# Side-chain swaps in a minibinder against an MpsC domain protein

The target is a Na+-translocating membrane potential-generating system MpsC domain-containing protein from Cyanophyceae.

Target sequence: MEEKIPTNCTQLEAILAQQIQALYFNQLGHLPEKVVCNVSDQNLTVIVEHPTTPPERILIENRKNDLAQEVSWNLYKAIEPQLKQLIEQVLKVPVVDMLGSSNTDSDRTSIIVVLAAKPV

Starting binder: MKKFKKKIDEKEFFQLLRLMSILYFEAKKNGISDSYLKTFEKLSEFFEEILAENNPDHQEIFREFLNELFQ

Here is the predicted structure of the unmutated complex.
Amino acid sequence: MEEKIPTNCTQLEAILAQQIQALYFNQLGHLPEKVVCNVSDQNLTVIVEHPTTPPERILIENRKNDLAQEVSWNLYKAIEPQLKQLIEQVLKVPVVDMLGSSNTDSDRTSIIVVLAAKPV
Amino acid sequence: MKKFKKKIDEKEFFQLLRLMSILYFEAKKNGISDSYLKTFEKLSEFFEEILAENNPDHQEIFREFLNELFQ
Repeated sequence: MEEKIPTNCTQLEAILAQQIQALYFNQLGHLPEKVVCNVSDQNLTVIVEHPTTPPERILIENRKNDLAQEVSWNLYKAIEPQLKQLIEQVLKVPVVDMLGSSNTDSDRTSIIVVLAAKPV
Repeated sequence: MKKFKKKIDEKEFFQLLRLMSILYFEAKKNGISDSYLKTFEKLSEFFEEILAENNPDHQEIFREFLNELFQ
């Protein structure tokens, strides 16, 4: 039996991180190196490591860093609705607000999520 | 002295086509959002240049792909 039922925040964080990584691959065709999720009270922090896609990398290699940053931000905005839906599905609480920041220099996307209630 | 340009491999090219598709459909879904459309146009211009210099066969495929999106 492979099914796990989450019983605490640590298990939910691991499940969410896994599913967010899959979401990035399914939507963008590029697998980020790592996703880390931390829940504290009614706040969720999501860190996506190495989300930069090959076209973005090519832009940076050709000194088009501002354009690469525009692409990174637009890709985040494109994925944001599905990300919100996924968070609500896994944590089983509504998302009140999301603030994402994508930085091609550090190759990282950081997302702060405000939840309507403490999950589990 | 040196310009860094490199030939784009097949995986990178596929990822480029996917990116253009994402931006186009997001612009269309949001009522032709200025942000997505402007980024799409800048990417098209830049990658047309790169492909023309480094991947002429892919340049033609890229143009055809973009034309198909506008159908």

All structures and binding outcomes here are computed predictions, with no experimental measurements behind them.

## Q15S, R18Y and F46H

In binder helix 1, Gln15 and Arg18 hydrogen-bond to the backbone of target Gly29 and Asn26, respectively. In helix 2, Phe46 packs against target Leu59, Asn62 and Lys64.

The three swaps together are predicted to be strongly affinity-reducing. Tyr18 keeps arginine's contacts, Ser15 loses its hydrogen bond, and His46 leaves target Leu59 and Asn62 while picking up Leu67. A smaller, more polar ring may cover this patch poorly.

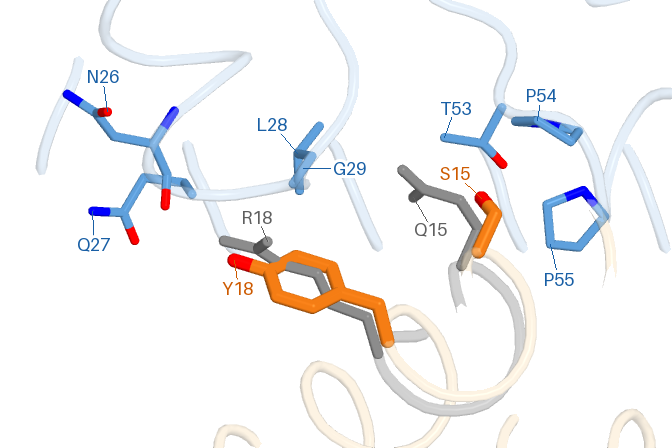
R18Y and Q15S near target Asn26, Gly29 and Pro54, with old side chains gray, new ones orange and target residues blue. The close-ups each come from a single predicted structure, whose polar contacts are dashed; the description keeps to bonds found in a majority of the models.

## F46Q and F47V

Binder Phe46 and Phe47 both touch target Leu59, and Phe47 also covers Pro55 and Ile58.

These swaps sharply lower predicted affinity. Gln46 hydrogen-bonds to target Lys64 but leaves Leu59, and Val47 makes no lasting contact. One polar bond probably cannot replace two rings on a hydrophobic surface.

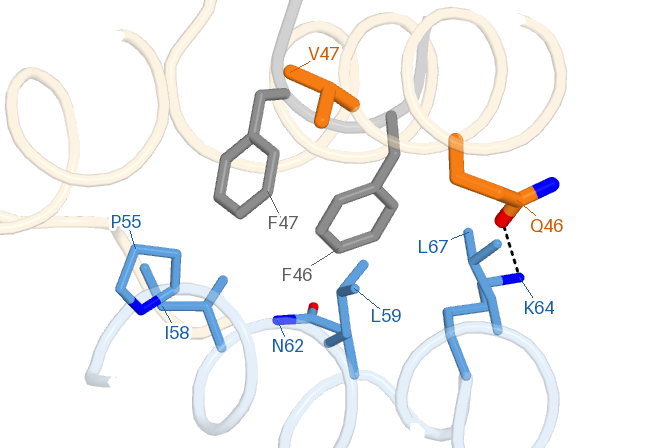
F46Q and F47V beside target Ile58, Leu59 and Lys64.

## S35Y and I50S

Ser35, in binder helix 2, hydrogen-bonds to target Asn74, while binder Ile50 grazes target Asn62.

Under this pair, computed affinity goes down steeply. Tyr35 only brushes target Asn74, and Ser50 has no stable contact. The ring may be too bulky for a serine's site, although the second swap could also contribute.

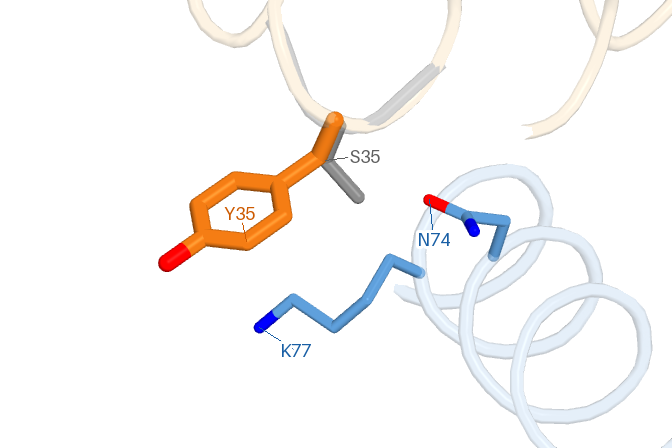
S35Y with target Asn74 and Lys77.

## E12Y and Q15W

In binder helix 1, Glu12 rests on target Pro54 and Ile58. Binder Gln15 lies against target Pro54 and Pro55 and bonds to the Gly29 backbone.

Introducing both aromatics greatly weakens predicted binding. They retain the packing, but Trp15 touches target Gly29 without the hydrogen bond. These modest contact changes do not explain so large a drop.

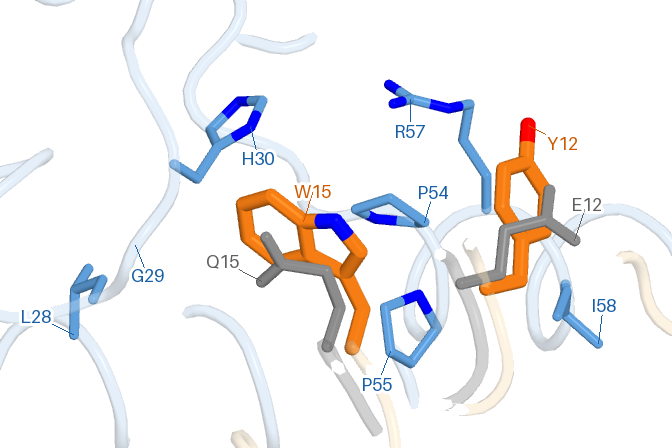
Q15W and E12Y around target Gly29, Pro54, Pro55 and Ile58.

## E12I and K42Y

Binder Glu12 contacts target Pro54 and Ile58. Lys42, in helix 2, lies along target Leu67 and forms a salt bridge with Glu70.

The modelled consequence for complex formation is a loss. Ile12 keeps only target Pro54, and Tyr42 only Leu67. Binder Ser35 and Thr39 also lose their bonds to target Asn74, so a weakened polar network along helix 2 is a plausible cause.

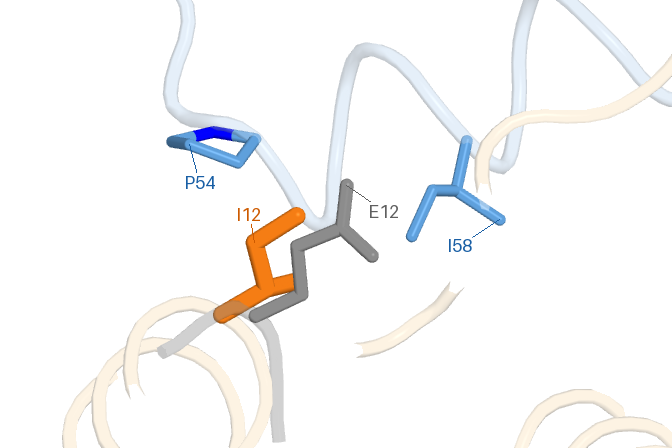
E12I next to target Pro54 and Ile58.

## K5I, R18F and Y36F

Lys5, in the binder's N-terminal loop, skims target Asn62. Binder Arg18 and Tyr36 hydrogen-bond to the backbone of target Asn26 and Ala78, respectively, and Tyr36 also packs on Asn74.

The swaps leave the predicted hold looser than the current lead's. Ile5 remains peripheral, and Phe18 still lies on target Leu28 and Gly29. Neither phenylalanine can supply the backbone bond, and Phe36 scarcely reaches target Asn74, so reduced anchoring may contribute.

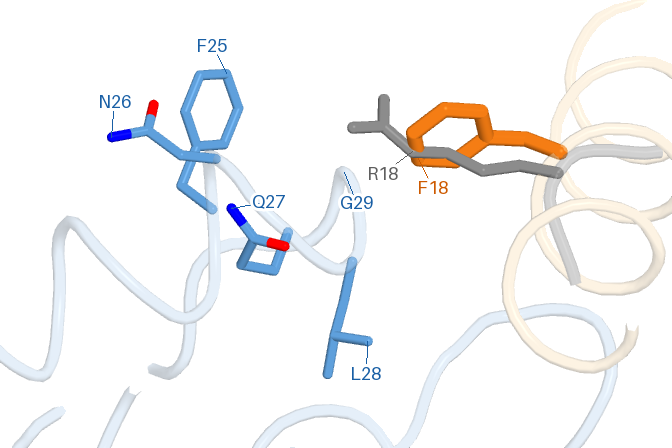
R18F against target Asn26, Leu28 and Gly29.

## L16R, E26Q and Y36R

In binder helix 1, Leu16 touches target Pro55 and Glu26 touches Ala78. Binder Tyr36 spans target Asn74 and Ala78.

This combination is predicted to be heavily affinity-reducing, and it yields no reliable binding pose. Arginine may be a poor replacement for the nonpolar contact at 16 or the ring at 36, but no contacts are available to check this.

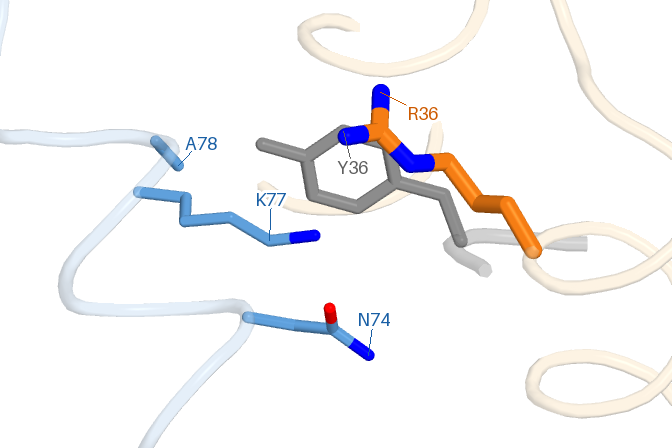
Y36R laid onto the earlier design's pose, near target Asn74, Lys77 and Ala78.

## L23F, F46Y and F47S

Binder Leu23, in helix 1, lightly touches target Asn74. Binder Phe46 and Phe47 together cover target Pro55, Ile58, Leu59, Asn62 and Lys64.

These swaps cut predicted affinity severely, and the binder's placement becomes uncertain. Serine removes most of the hydrophobic surface at 47, a possible cause that cannot be separated from the other two changes.

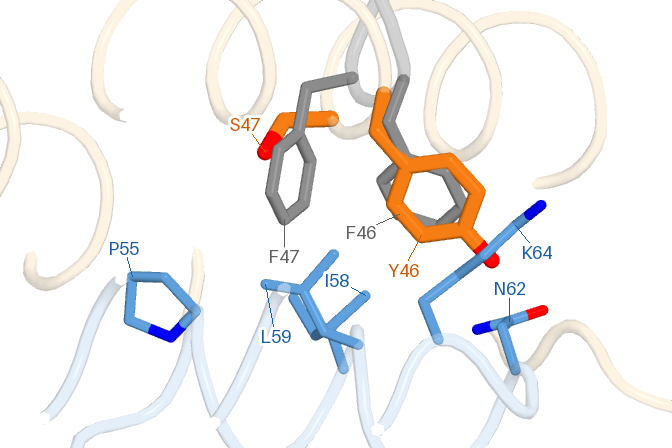
F46Y and F47S with target Pro55, Ile58, Leu59 and Lys64.

## K6L and S35F

Lys6, in the binder's N-terminal loop, forms a salt bridge with target Glu61. Binder Ser35 hydrogen-bonds to target Asn74.

With both swaps, modelled affinity falls a long way. Leu6 packs against target Ile58, and Phe35 against Trp73 and Asn74, but both polar interactions disappear. The added packing apparently does not pay for the lost charge pair, the bulk at 35, or both.

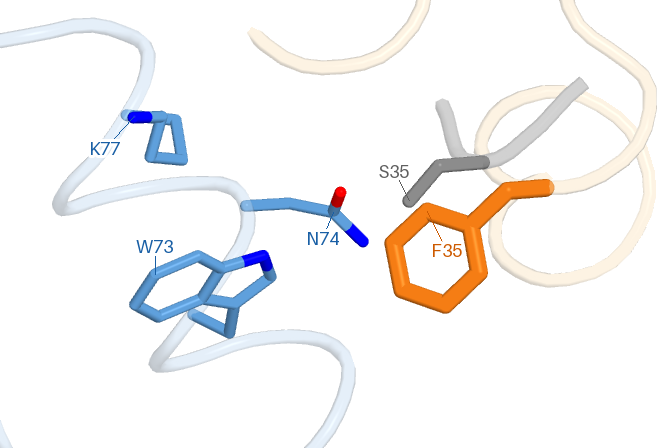
S35F beside target Trp73, Asn74 and Lys77.

## R18N, L19Y and F46D

Binder Leu19 sits among target Pro55, Val71 and Leu75. Binder Arg18 follows the target's Asn26–Gly29 stretch, and Phe46 covers target Leu59.

Introducing these swaps greatly lowers predicted affinity, with no dependable pose. A larger, hydroxyl-bearing ring at 19 and a carboxylate at 46 may both be ill suited to their hydrophobic surroundings.

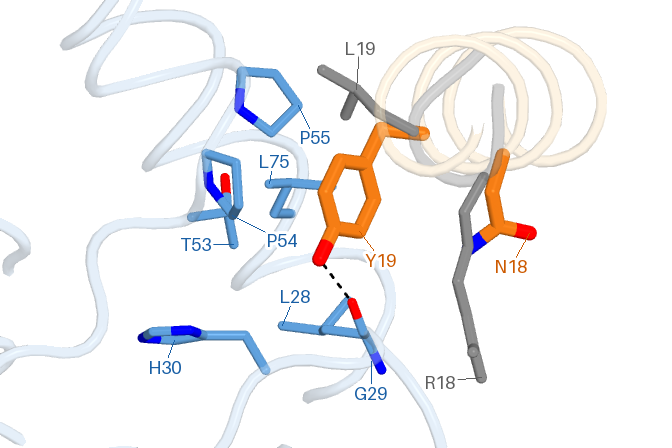
L19Y and R18N near target Leu28, Gly29, Pro55 and Leu75.

## E26D, L43R and F46W

Binder Leu43, in helix 2, packs against target Leu59, Leu67 and Val71, sharing Leu59 with binder Phe46. Binder Glu26 touches target Ala78.

The predicted result is a large loss of binding, and the complex cannot be modelled with confidence. Burying arginine among three aliphatic side chains would probably be costly, and tryptophan could add crowding.

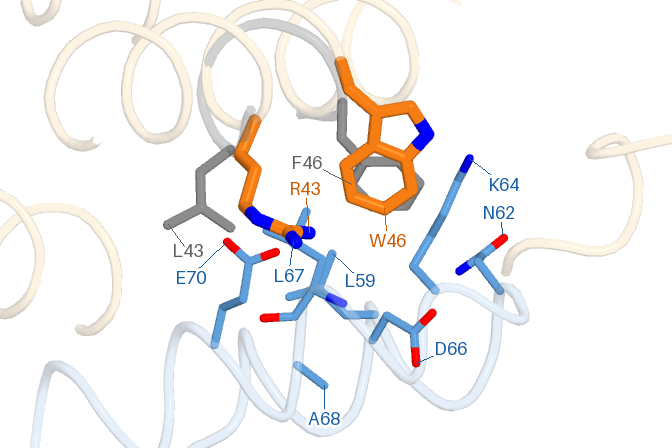
F46W and L43R laid onto the earlier design's pose, by target Leu59, Lys64 and Leu67.

## K6R and E60K

Binder Lys6 pairs with target Glu61. Binder Glu60, in helix 3, has no persistent contact with the target.

This pair leaves the predicted hold tighter, and the variant becomes the current lead, carrying both swaps forward. Arg6 retains the salt bridge, while Lys60 stays off the interface. Arginine's guanidinium may engage the carboxylate better, or the charge reversal may help indirectly. The essentially unchanged contacts do not say which.

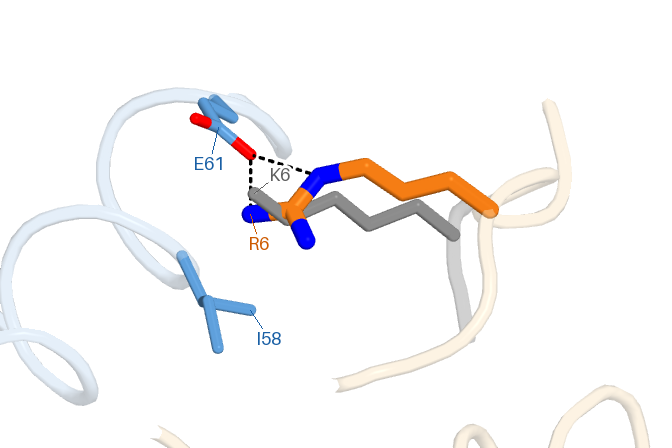
K6R with target Ile58 and Glu61.

## I8V, R18F and Y36F

Ile8, in the binder's N-terminal loop, rests on target Ile58. In the current lead, Arg18 bonds to the target Asn26 backbone and Tyr36 packs on target Asn74.

The set is predicted to be affinity-reducing. Val8 and Phe36 keep their partners, and Phe18 adds target Gln27 but loses the hydrogen bond. Binder Gln15 also slips off target Pro55, and Leu43 off Leu67. The cost may be spread over several small changes.

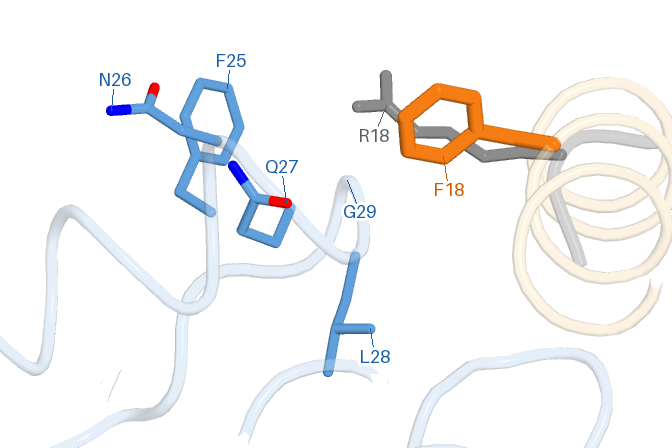
R18F alongside target Asn26, Gln27, Leu28 and Gly29.

## Q15M, L19F and L43W

Binder Gln15 bonds to the target Gly29 backbone. Binder Leu19 and Leu43 meet at target Val71, in the hydrophobic center of the interface.

These swaps lower predicted affinity drastically and leave no trustworthy pose. Enlarging both leucines at once may overfill the space between the binder helices and the target.

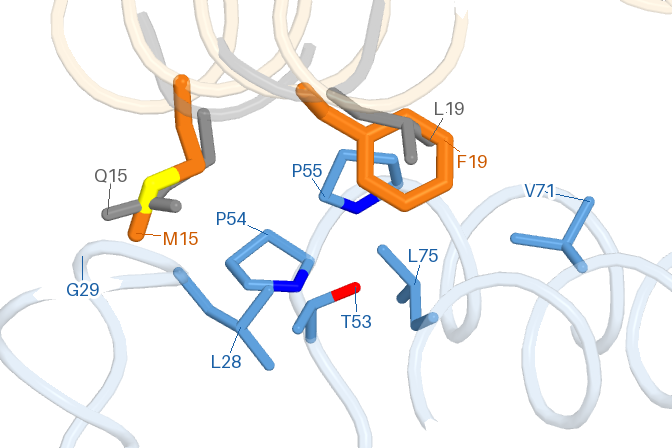
Q15M and L19F near target Gly29, Pro55, Val71 and Leu75.

## K5S, Q15H and L16V

In the current lead, Lys5 makes no steady contact. Binder Gln15 bonds to the target Gly29 backbone and packs on Pro54 and Pro55, and binder Leu16 also touches Pro55.

Under these swaps, computed affinity goes up, and all three pass into the new lead. Ser5 hydrogen-bonds to target Asn62 through both backbone and side chain. His15 gives up the Gly29 bond but packs on target His30 and both prolines, and Val16 keeps Pro55. Binder Arg18 gains a bond to the target Leu28 backbone. Better anchoring of the loop and helix 1 may explain the gain, though no swap is tested alone.

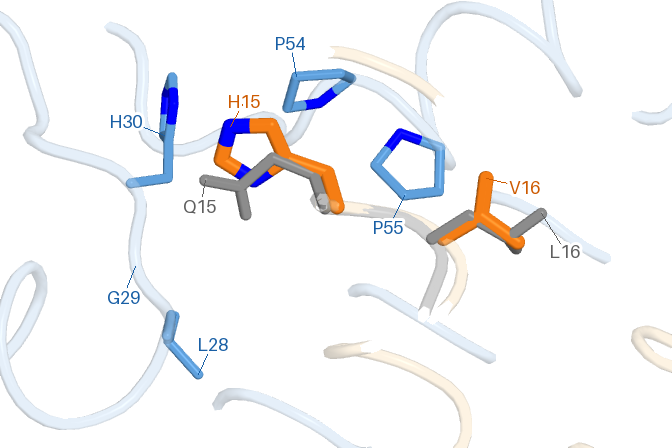
Q15H and L16V with target His30, Pro54 and Pro55.

## I8V, Y36F and I50K

Binder Ile8 packs on target Ile58, and binder Ile50 grazes target Ile58 and Asn62. Binder Tyr36 contacts target Asn74 and bonds to the Ala78 backbone.

Introducing these swaps reduces predicted affinity. Val8 keeps its contact and Lys50 stays marginal, but Phe36 disengages and binder Ser5 loses its bonds to target Asn62. Weaker attachment at two separate sites is a likely reason.

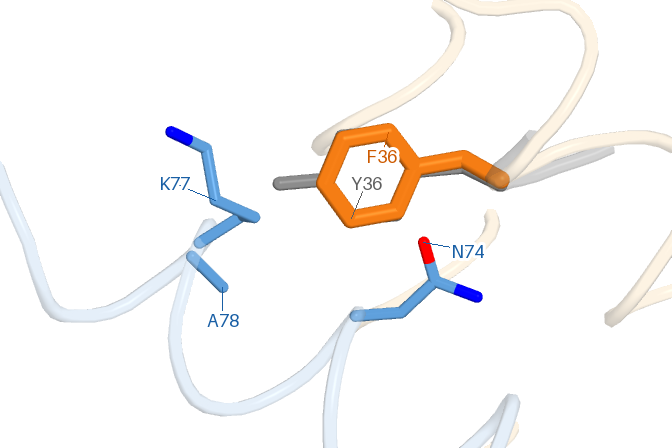
Y36F near target Asn74, Lys77 and Ala78.

## L23G and F46Y

Binder Leu23 only just reaches target Asn74, while Phe46 now covers target Ile58, Leu59, Asn62 and Lys64.

The modelled effect on binding is a large loss. Tyr46 keeps all those partners except Ile58, and Gly23 makes no stable contact. Binder Ile22, Ser35 and Leu43 also lose contacts. Glycine may destabilize helix 1, although the added hydroxyl at 46 could share the blame.

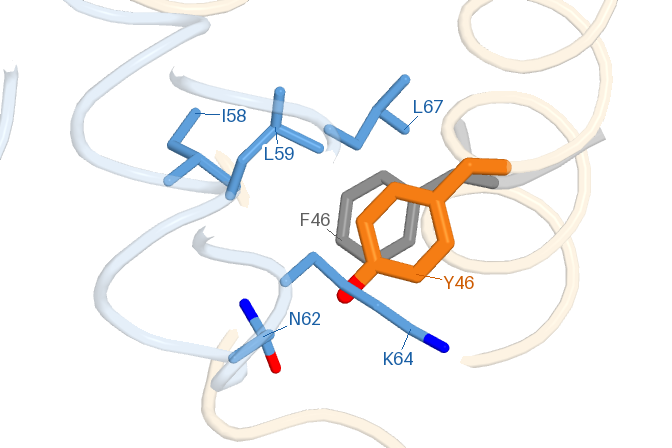
F46Y among target Ile58, Leu59, Asn62 and Lys64.

## R18F, Y36W and L43F

Binder Arg18 bonds to the backbone of target Asn26 and Leu28, and Tyr36 to that of Ala78. Binder Leu43 packs on target Leu59, Leu67 and Val71.

The swaps leave the predicted hold about as it was, and the current lead stays. Those backbone bonds vanish, but Phe18 packs on target Gln27 and Leu28, Trp36 on Asn74 and Lys77, and Phe43 on Pro55, Leu59 and Val71. Binder His15 gains a bond to the target Leu28 backbone. The new interactions plausibly offset the lost ones.

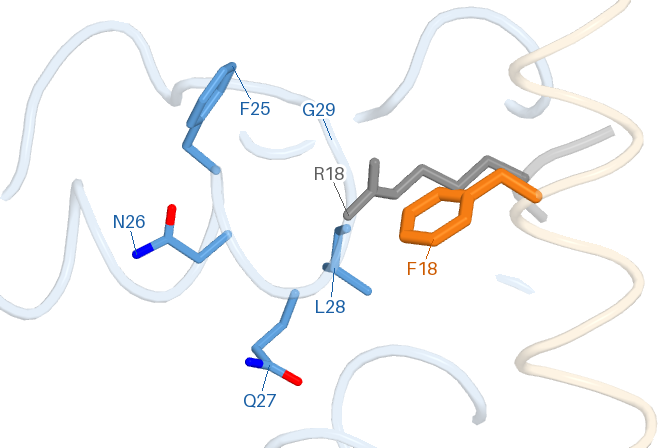
R18F beside target Asn26, Gln27 and Leu28.

## The final design

The best design carries K5S, K6R, Q15H, L16V and E60K. It has a confidently modelled interface and is predicted to bind more tightly than the starting binder.

Final binder: MKKFSRKIDEKEFFHVLRLMSILYFEAKKNGISDSYLKTFEKLSEFFEEILAENNPDHQKIFREFLNELFQ

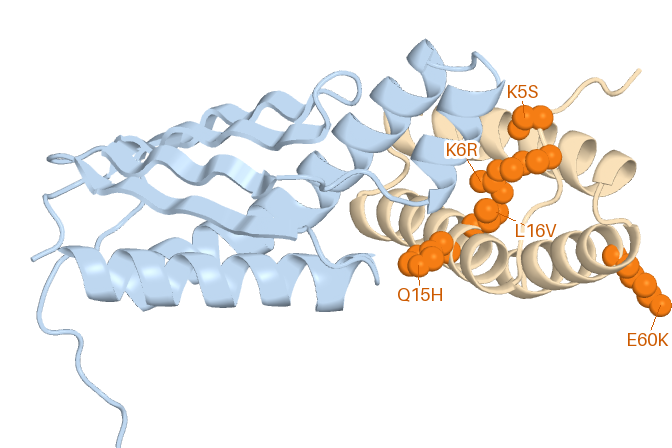
The final complex, with the target pale blue, the binder pale orange and side chains that differ from the start as orange spheres.

## What the target wants from a binder

The predictions favor a hydrophobic center, with binder Leu19, Ile22, Leu43, Phe46 and Phe47 covering target Leu28, Pro55, Ile58, Leu59, Leu67, Val71 and Leu75. Every variant that replaces Leu19, Phe46 or Phe47 fares much worse, whereas phenylalanine at 43 is tolerated in one combination.

Around this center, they favor polar partners: serine at 5 for target Asn62, a positive residue at 6 for Glu61, Ser35 and Thr39 for Asn74, and Lys42 for Glu70. Histidine at 15 and valine at 16 fit beside the target's prolines. Arg18 and Tyr36 reach the target backbone, although their bonds appear replaceable when other contacts compensate.

The predictions disfavor charges in the hydrophobic center, enlarging 19 and 43 together, aromatic rings at 35, phenylalanine at 36 and glycine at 23. Because every variant combines swaps, these single-position preferences remain inferences.